# A nanobody against ribosomal protein uL29

Our target is large ribosomal subunit protein uL29, from the TACK group of archaea: MPSKKVEELRGMTNEELMERLKEVEKEFFLMEAKRLMGAAEKIHLNKALRREKARILTILRERGIKL

Our starting nanobody, numbered sequentially along its chain, is: QVQLQESGGGLVQAGGSLRLSCAASGRTSSIYTMGWFRQAPGKEREFVAAITIGLGITNYADSVKGRFTISRDNAKNTVYLQMNSLKPEDTAVYYCAALVPITPDSSKIYWGQGTQVTVSS

Computed backbone of the complex, before any changes:
């Protein structure tokens, strides 16, 4: 459920959101690298990761956190 | 489109330090993340470290945390990997990688040719 995922993010502290953002960036980089090395395609997961990153950044900006 | 050139590899004693550089050329404004992978003989290429070009968000493999530091010089389109407290198990060919988003649903990764790091005991 999209609203449940956003609600989970909004319940996080700024520190938790920053840590989640680090994890999203790592997963994105690794997944693309693994695709070229013959790993299974995960194209839908890449889209989900990009969307989650955008949500996190939006929430941080609403809270006045500058990155 | 994007070319990557690693440098700074070599032979070093255990406990020593090396600094790797990776210079990007071509369509460098499209690069979102740069980082390092390594491959030891007979093993799969493994992630070492990455940094996002815009926000500077860094990530490290657990095996190198506290010993390696990734940094960037955006004016030179270059990233660096400072490797301290080197161990023989760090011996590998180190590859620079650059992630370029193409569409919302796809990305491309570019690889350098690699630089050898050998840590003697």
């Amino acid at each position: 459920m999209p609203s449940k995922k956003v609600e989970e993010l909004r319940g996080m502290t700024n520190e938790e959101l920053m840590e989640r953002l680090k994890e999203v960036e790592k997963e994105f980089f690794l997944m693309e690298a693994k695709r070229l090395m013959g790993a299974a395609e995960k194209i839908h997961l890449n889209k989900a990761l990009r969307r989650e990153k955008a949500r996190i950044l939006t929430i941080l900006r609403e809270r006045g956190i500058k990155l | 489109q994007v070319q990557l050139q690693e440098s700074g590899g070599g032979l070093v004693q255990a406990g020593g330090s090396l600094r790797l550089s990776c210079a990007a050329s071509g369509r460098t404004s499209s690069i979102y993340t740069m980082g390092w992978f390594r491959q030891a003989p007979g093993k799969e290429r493994e992630f070492v470290a990455a940094i996002t070009i815009g926000l500077g968000i860094t990530n490290y493999a657990d095996s190198v945390k506290g010993r390696f530091t990734i940094s960037r010089d955006n004016a030179k389109n270059t990233v660096y990997l400072q490797m301290n407290s080197l161990k023989p198990e760090d011996t590998a060919v180190y590859y620079c990688a650059a992630l370029v988003p193409i569409t919302p649903d796809s990305s491309k990764i570019y690889w350098g040719q690699g630089t050898q790091v050998t840590v003697s005991s």

The site is mostly helical. Target Phe28, Phe29, Leu30 and Ala33 form a hydrophobic patch, flanked by charged residues such as Glu25, Lys26, Glu32 and Arg50. The nanobody covers it with all three CDR loops and part of its framework.

Every structure here is computer-generated, and every binding effect is predicted from those structures, not measured. We compare each mutant with the parent, the best design at that point.

## The rim of the site

We begin in CDR3 with Pro104→Ser, where the proline's backbone hydrogen-bonds to target Arg50. Our model suggests that this has little effect on recognition, so the parent stays. Serine keeps the bond, as we might expect of a main-chain interaction, though framework Arg45 loses touch with target Met37.

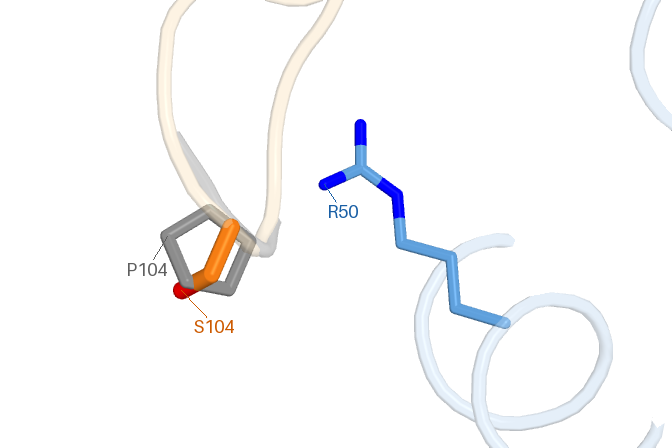
Pro104→Ser beside target Arg50, with the old side chain gray, the new one orange and target residues blue. Dashes in these pictures mark polar contacts in a single prediction; the text counts only contacts that most of the models share.

Ile57→Asn alters a CDR2 residue that rests against target Leu21, Lys22 and Glu25. The predicted binding outcome, relative to the parent, is a loss. The mutant cannot be placed reliably. Probably the leucine and the carbon stems of the charged residues need a nonpolar partner.

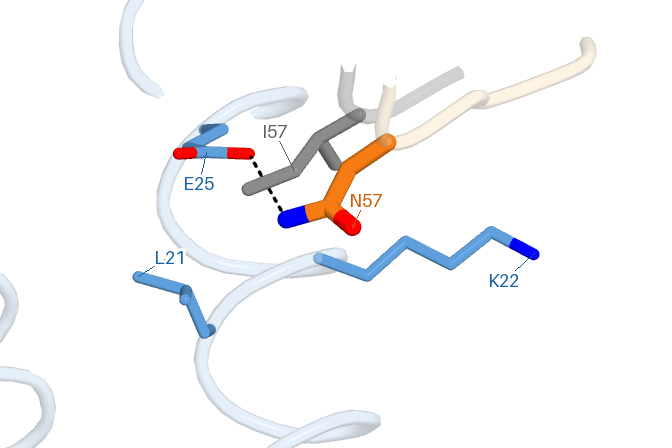
Ile57→Asn with target Leu21, Lys22 and Glu25.

Now take Tyr32→Asp, Thr33→Asp and Ser107→Leu together. In CDR1, Tyr32 hydrogen-bonds to target Glu25 and Lys53 and leans on Phe28, while Thr33 touches target Phe29. In CDR3, Ser107 meets target Glu32 and bonds to Arg50. The combination is expected to weaken binding. Its pose is uncertain. New negative charge near target Glu25 and Phe29 may be costly, but we cannot separate the substitutions.

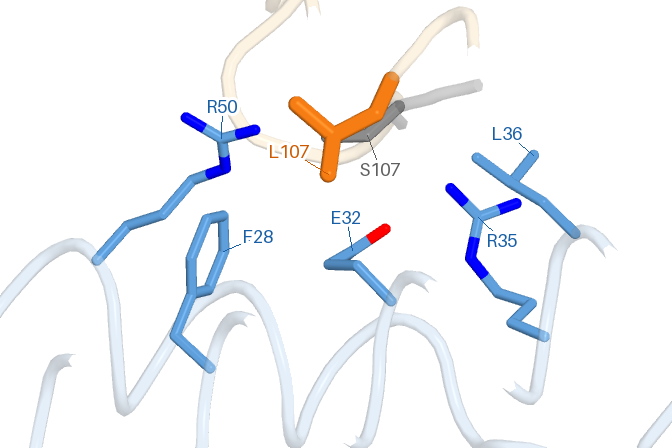
Ser107→Leu with target Phe28, Glu32, Arg35, Leu36 and Arg50.

## Around target Phe28 and Phe29

Ala50→Ile enlarges a CDR2 residue lying against target Phe29. Our model suggests that it hinders recognition. No dependable pose emerges; perhaps extra bulk disturbs the fit around the ring.

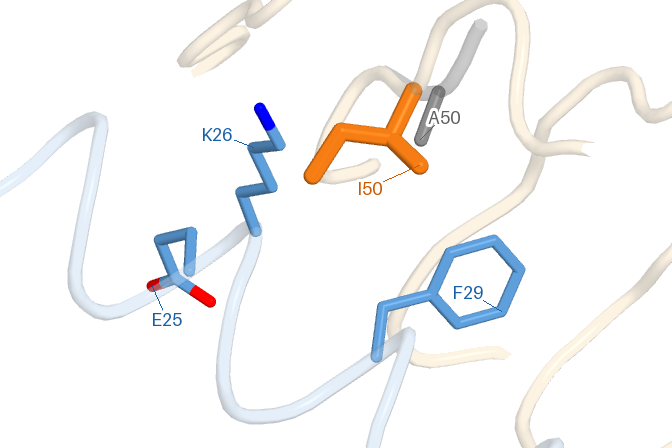
Ala50→Ile with target Glu25, Lys26 and Phe29.

Next is Leu99→Met in CDR3, where leucine contacts target Phe28, Phe29 and Glu32. Against the parent, the computed outcome is a loss. The binding geometry is unresolved, but methionine may add flexibility without gaining a useful interaction.

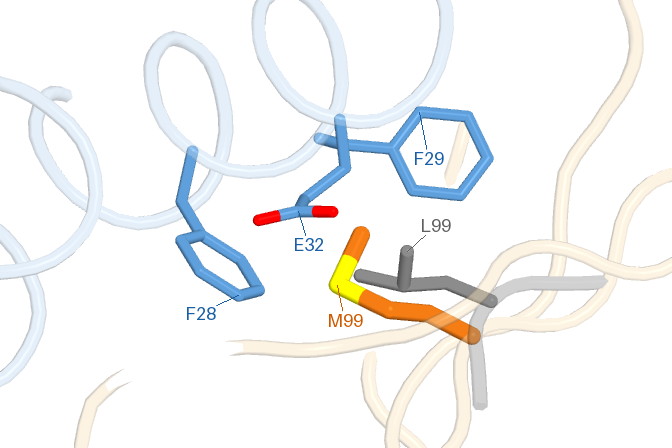
Leu99→Met with target Phe28, Phe29 and Glu32.

Tyr32→Phe, Asp105→Gln and Ile109→Thr come as a set. Tyr32 bonds to target Glu25 and Lys53. In CDR3, Asp105 touches target Ile43, and Ile109 covers target Phe29, Ala33 and Leu36. This mutant is expected to bind more weakly. The model cannot settle its position, and the lost hydroxyl, charge or hydrophobic cover could each contribute.

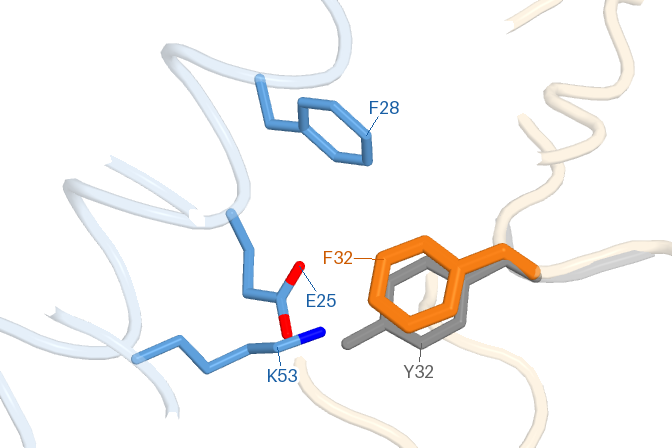
Tyr32→Phe laid onto the parent's pose, with target Glu25, Phe28 and Lys53.

Leu99→Tyr puts a ring where leucine meets target Phe28, Phe29 and Glu32. Our model suggests that this impairs recognition. We get no trustworthy placement. A broad, rigid side chain may fit poorly here, even beside aromatic neighbors.

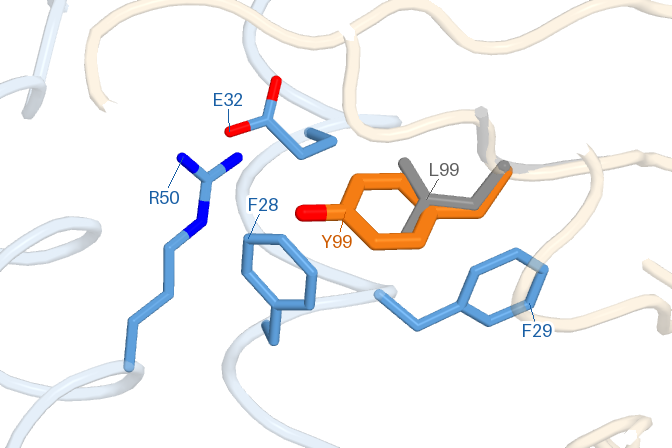
Leu99→Tyr laid onto the parent's pose, with target Phe28, Phe29, Glu32 and Arg50.

Consider Tyr32→Trp, Leu55→Met and Ser107→Ile. Tyr32 bonds to target Glu25 and Lys53, CDR2's Leu55 touches target Leu67, and Ser107 sits by target Glu32 and Arg50. The predicted outcome is a loss relative to the parent, with the pose in doubt. Both mutants with a bulky residue at 107 fare worse, but both carry other substitutions, so crowding is only a possibility.

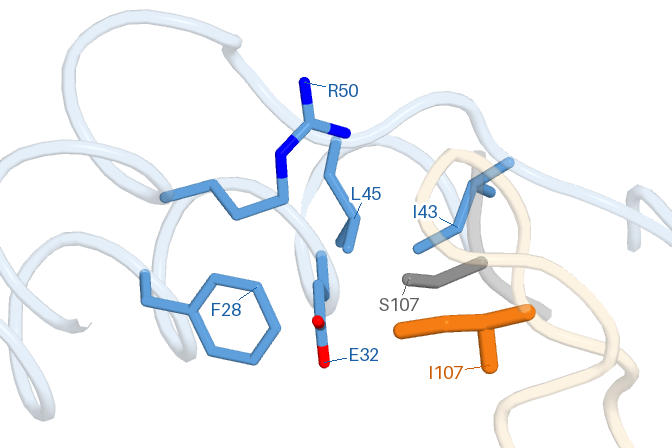
Ser107→Ile with target Phe28, Glu32, Ile43, Leu45 and Arg50.

## The flank of CDR2 and the base of CDR3

Thr58→Tyr changes a CDR2 residue that only grazes target Lys22. It is expected to improve binding greatly, and this mutant becomes the parent. Yet tyrosine hardly reaches the target either. Binder Asp105 picks up target Lys47, while binder Arg45, Leu55 and Ile57 lose target Met37, Leu67 and Glu25, respectively. These contacts do not explain the gain; an effect on the loop's shape is one guess.

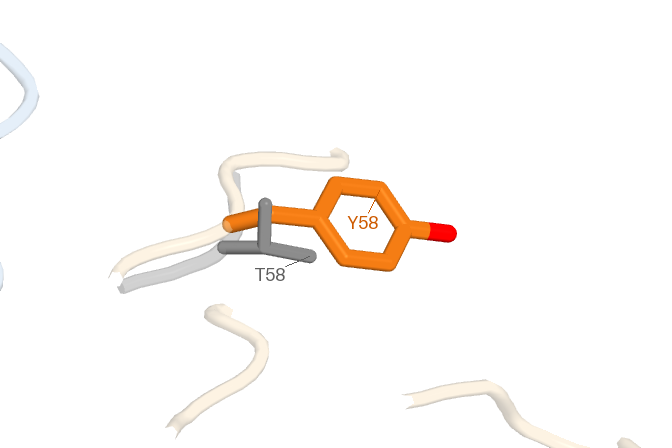
Thr58→Tyr, with no target residue close enough to be drawn.

On this background come Tyr32→Gln, Leu99→Arg and Ser107→Ala. Tyr32 still bonds to target Glu25 and Lys53, Leu99 contacts target Phe28, Phe29 and Glu32, and Ser107 touches target Glu32. Our model suggests that the trio enhances recognition, and we carry all three forward.

Gln32 makes no lasting target contact, and Ala107 stays against target Glu32. Arg99 keeps leucine's packing and adds hydrogen bonds to target Asn46 and the backbone of Phe28. Its carbon stem and polar tip seem to suit this mixed surface, though this mutant alone cannot assign credit.

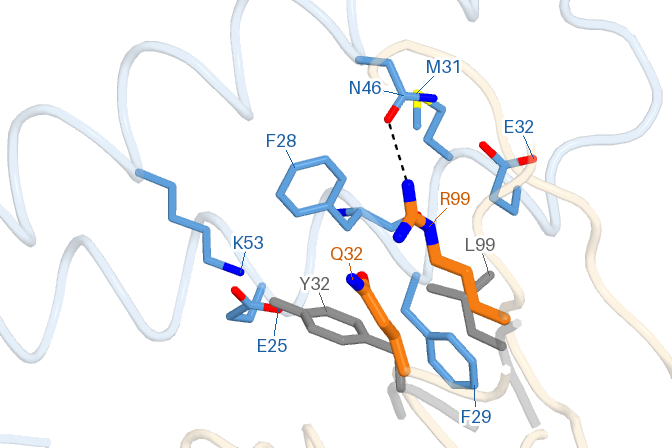
Leu99→Arg and Tyr32→Gln with target Glu25, Phe28, Phe29, Glu32, Asn46 and Lys53.

Arg99→Pro replaces that arginine, with its packing and its bonds to target Phe28 and Asn46. Compared with the parent, the predicted outcome is a large loss. No clear arrangement is found. Proline lacks the reach and hydrogen-bond donors, and may also distort CDR3.

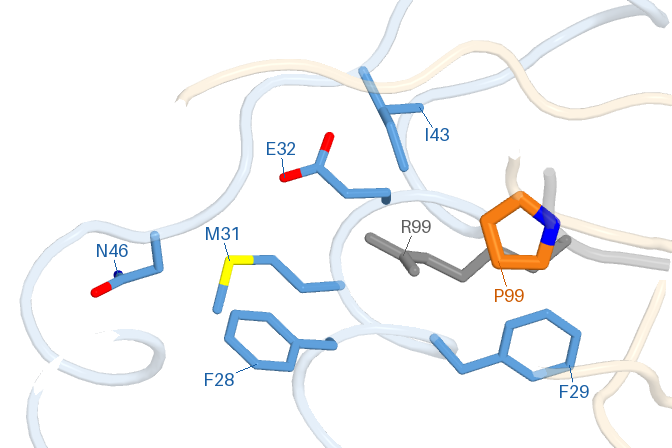
Arg99→Pro with target Phe28, Phe29, Glu32 and Asn46.

In CDR2, Asn59→Gln lengthens a side chain that bonds to the backbone of target Lys22 and lies against Lys26. It is expected to weaken binding sharply. The pose becomes unreliable, plausibly because a bond to a fixed backbone needs the amide at just the right distance.

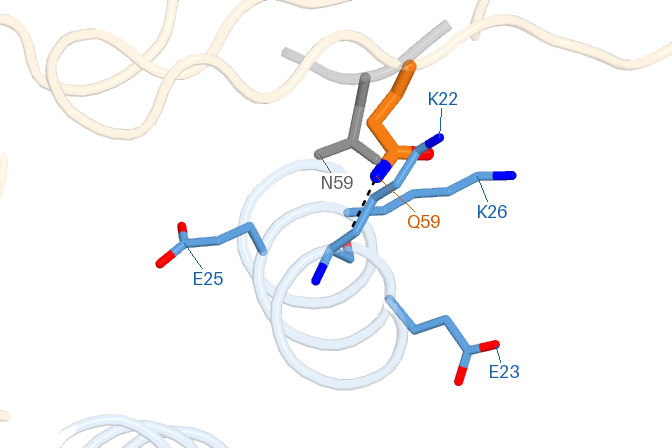
Asn59→Gln with target Lys22, Glu23, Glu25 and Lys26.

Gly35→Ile adds a side chain at the end of CDR1, where glycine just brushes target Phe29. Our model suggests that it severely hinders recognition. Isoleucine does reach the ring, but the pose shifts: binder Phe37 and Ala97 lose target Phe29, and binder Ile57 loses target Glu25. Glycine apparently leaves room that the ring needs.

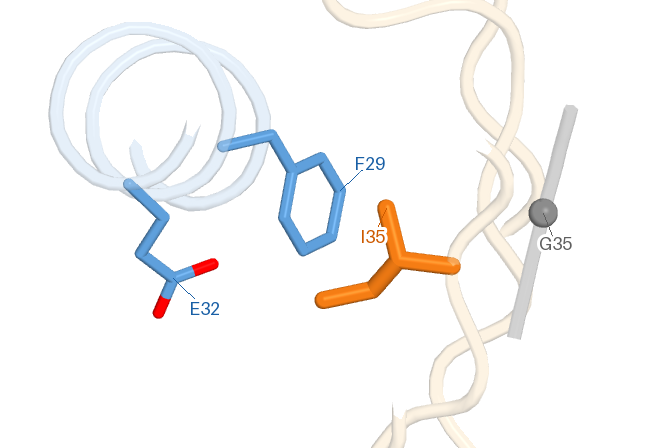
Gly35→Ile with target Phe29 and Glu32.

Asn59→Asp keeps the size of the residue that meets target Lys26 and the Lys22 backbone, but adds charge. The computed outcome against the parent is a large loss, with no convincing pose. Aspartate cannot donate a hydrogen bond to a backbone carbonyl. Taken with glutamine, this suggests that both length and chemistry matter.

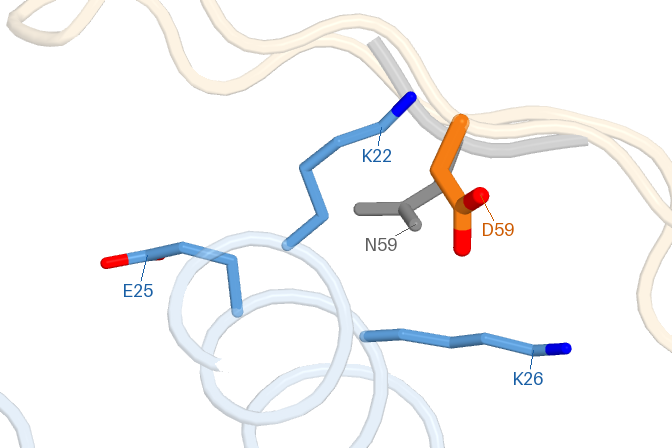
Asn59→Asp laid onto the parent's pose, with target Lys22, Glu25 and Lys26.

Arg99→Leu restores the original residue where arginine bonds to target Phe28 and Asn46. This is expected to weaken binding. Leucine still packs against target Phe28, Phe29 and Glu32, but the hydrogen bonds disappear, and small gains in packing elsewhere do not compensate. This isolates arginine's advantage, which probably comes from its polar tip.

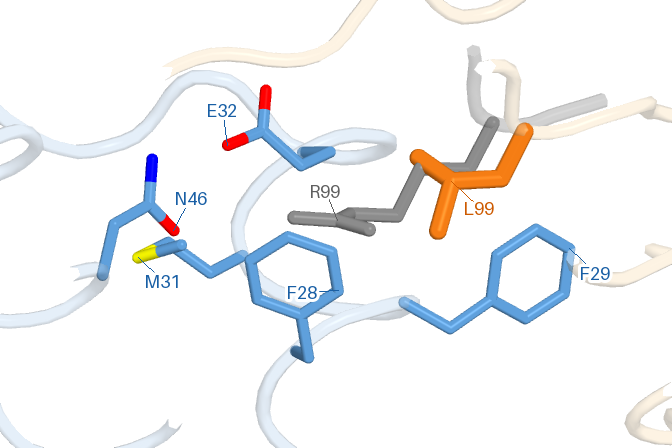
Arg99→Leu with target Phe28, Phe29, Met31, Glu32 and Asn46.

## CDR3 and its neighbors

Ile109→Met changes a residue now lying against target Glu32 and Ala33. Our model suggests that it enhances recognition, making this the new parent. Methionine keeps target Glu32 and trades Ala33 for Phe29. Its longer, unbranched chain probably reaches the ring more easily.

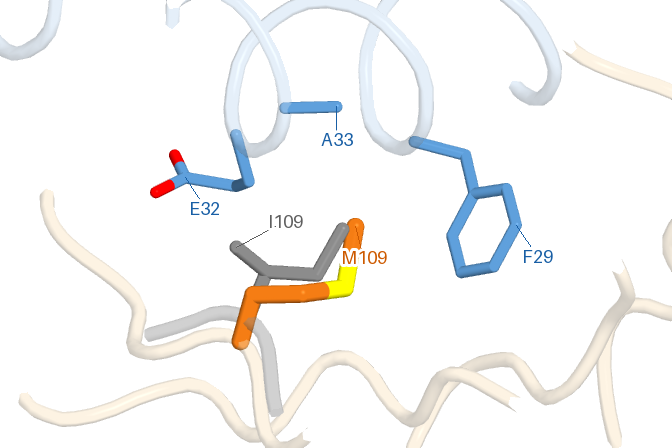
Ile109→Met with target Phe29, Glu32 and Ala33.

Now we combine Ile57→Glu, Ala97→Phe and Asp105→Leu. Ile57 covers target Leu21, Lys22 and Glu25, and CDR3's Ala97 touches target Phe29. Asp105 contacts target Lys47 and forms a salt bridge with Arg50. The predicted outcome is a large loss against the parent. The placement is indeterminate. Charge on a packing surface, crowding at the ring and removal of the salt bridge are all plausible causes.

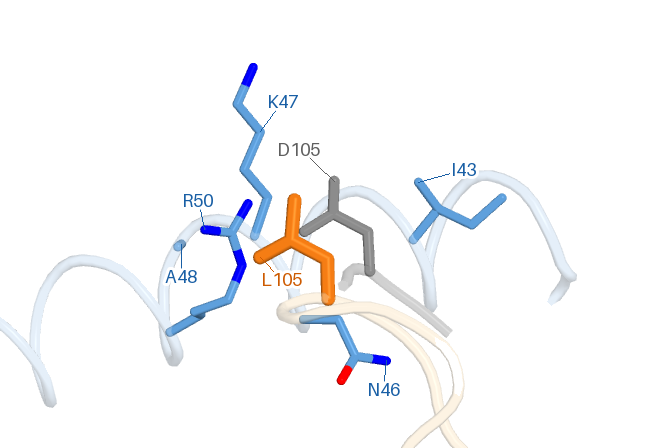
Asp105→Leu laid onto the parent's pose, with target Ile43, Asn46, Lys47 and Arg50.

Another mutant carries Ala50→Leu, Tyr58→Thr and Pro101→Gly. Ala50 touches target Phe29, Tyr58 skims target Lys22, and CDR3's Pro101 has no consistent partner. The set is expected to weaken binding.

Leu50 spreads over target Glu25, Lys26 and Phe29, while Thr58 and Gly101 remain peripheral. Binder Arg99 gains a salt bridge to target Glu25 but loses its bonds to Phe28 and Asn46, and binder Thr52 loses its bond to target Glu25. The lost bonds may outweigh the added contacts, though no single substitution can be blamed.

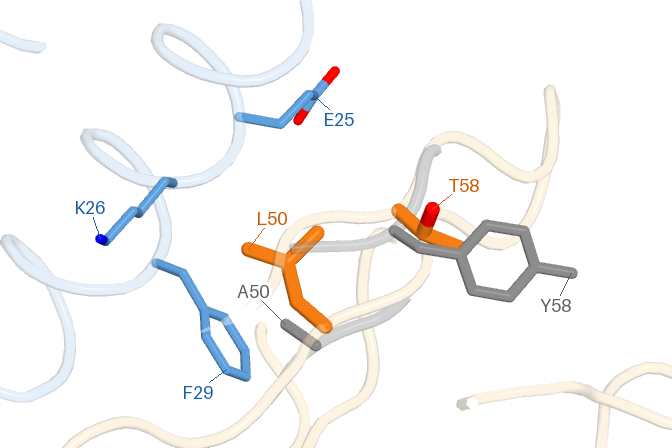
Ala50→Leu and Tyr58→Thr with target Glu25, Lys26 and Phe29.

Tyr58→Thr, Ala107→Ser and Met109→Ile each restore a starting residue. Tyr58 grazes target Lys22, Ala107 touches target Glu32, and Met109 meets target Phe29 and Glu32. Our model suggests that together they greatly hinder recognition. The pose is no longer well defined, so Arg99 seems insufficient without support from these positions.

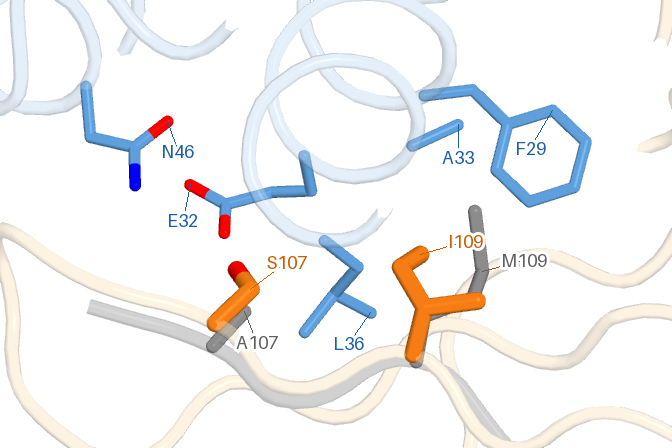
Met109→Ile and Ala107→Ser with target Phe29, Glu32, Ala33, Leu36 and Asn46.

## The whole interface

The best design carries Tyr32→Gln, Thr58→Tyr, Leu99→Arg, Ser107→Ala and Ile109→Met. It is predicted to bind far better than the start, with a confidently modelled interface.

Its sequence is: QVQLQESGGGLVQAGGSLRLSCAASGRTSSIQTMGWFRQAPGKEREFVAAITIGLGIYNYADSVKGRFTISRDNAKNTVYLQMNSLKPEDTAVYYCAARVPITPDSAKMYWGQGTQVTVSS

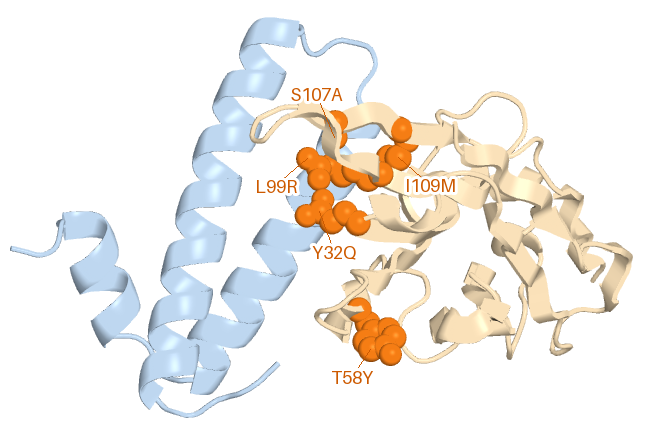
The final complex, with the target pale blue, the binder pale orange and side chains that differ from the start as orange spheres.

So what does this target want? The predictions favor a close fit around target Phe29: binder Phe37, Phe47 and Met109 supply hydrophobic surface, while Thr33, Gly35, Ala50 and Ala97 stay small. Beside that core, they favor arginine at binder 99, which both packs and hydrogen-bonds.

Along CDR2, they favor nonpolar Ile57, Asn59 for the backbone of target Lys22, and Tyr58, whose benefit remains unexplained. Binder Thr52 bonds to target Glu25, and Asp105 pairs with target Arg50, though neither is tested alone. Gln32 and Ala107 are likewise supported only in combination, while position 104 accepts proline or serine.

The predictions argue against bulk at binder 35 and 50, a polar residue at 57, and replacing Asn59 even with a close relative. Above all, they warn against adding a contact that displaces those already holding the site.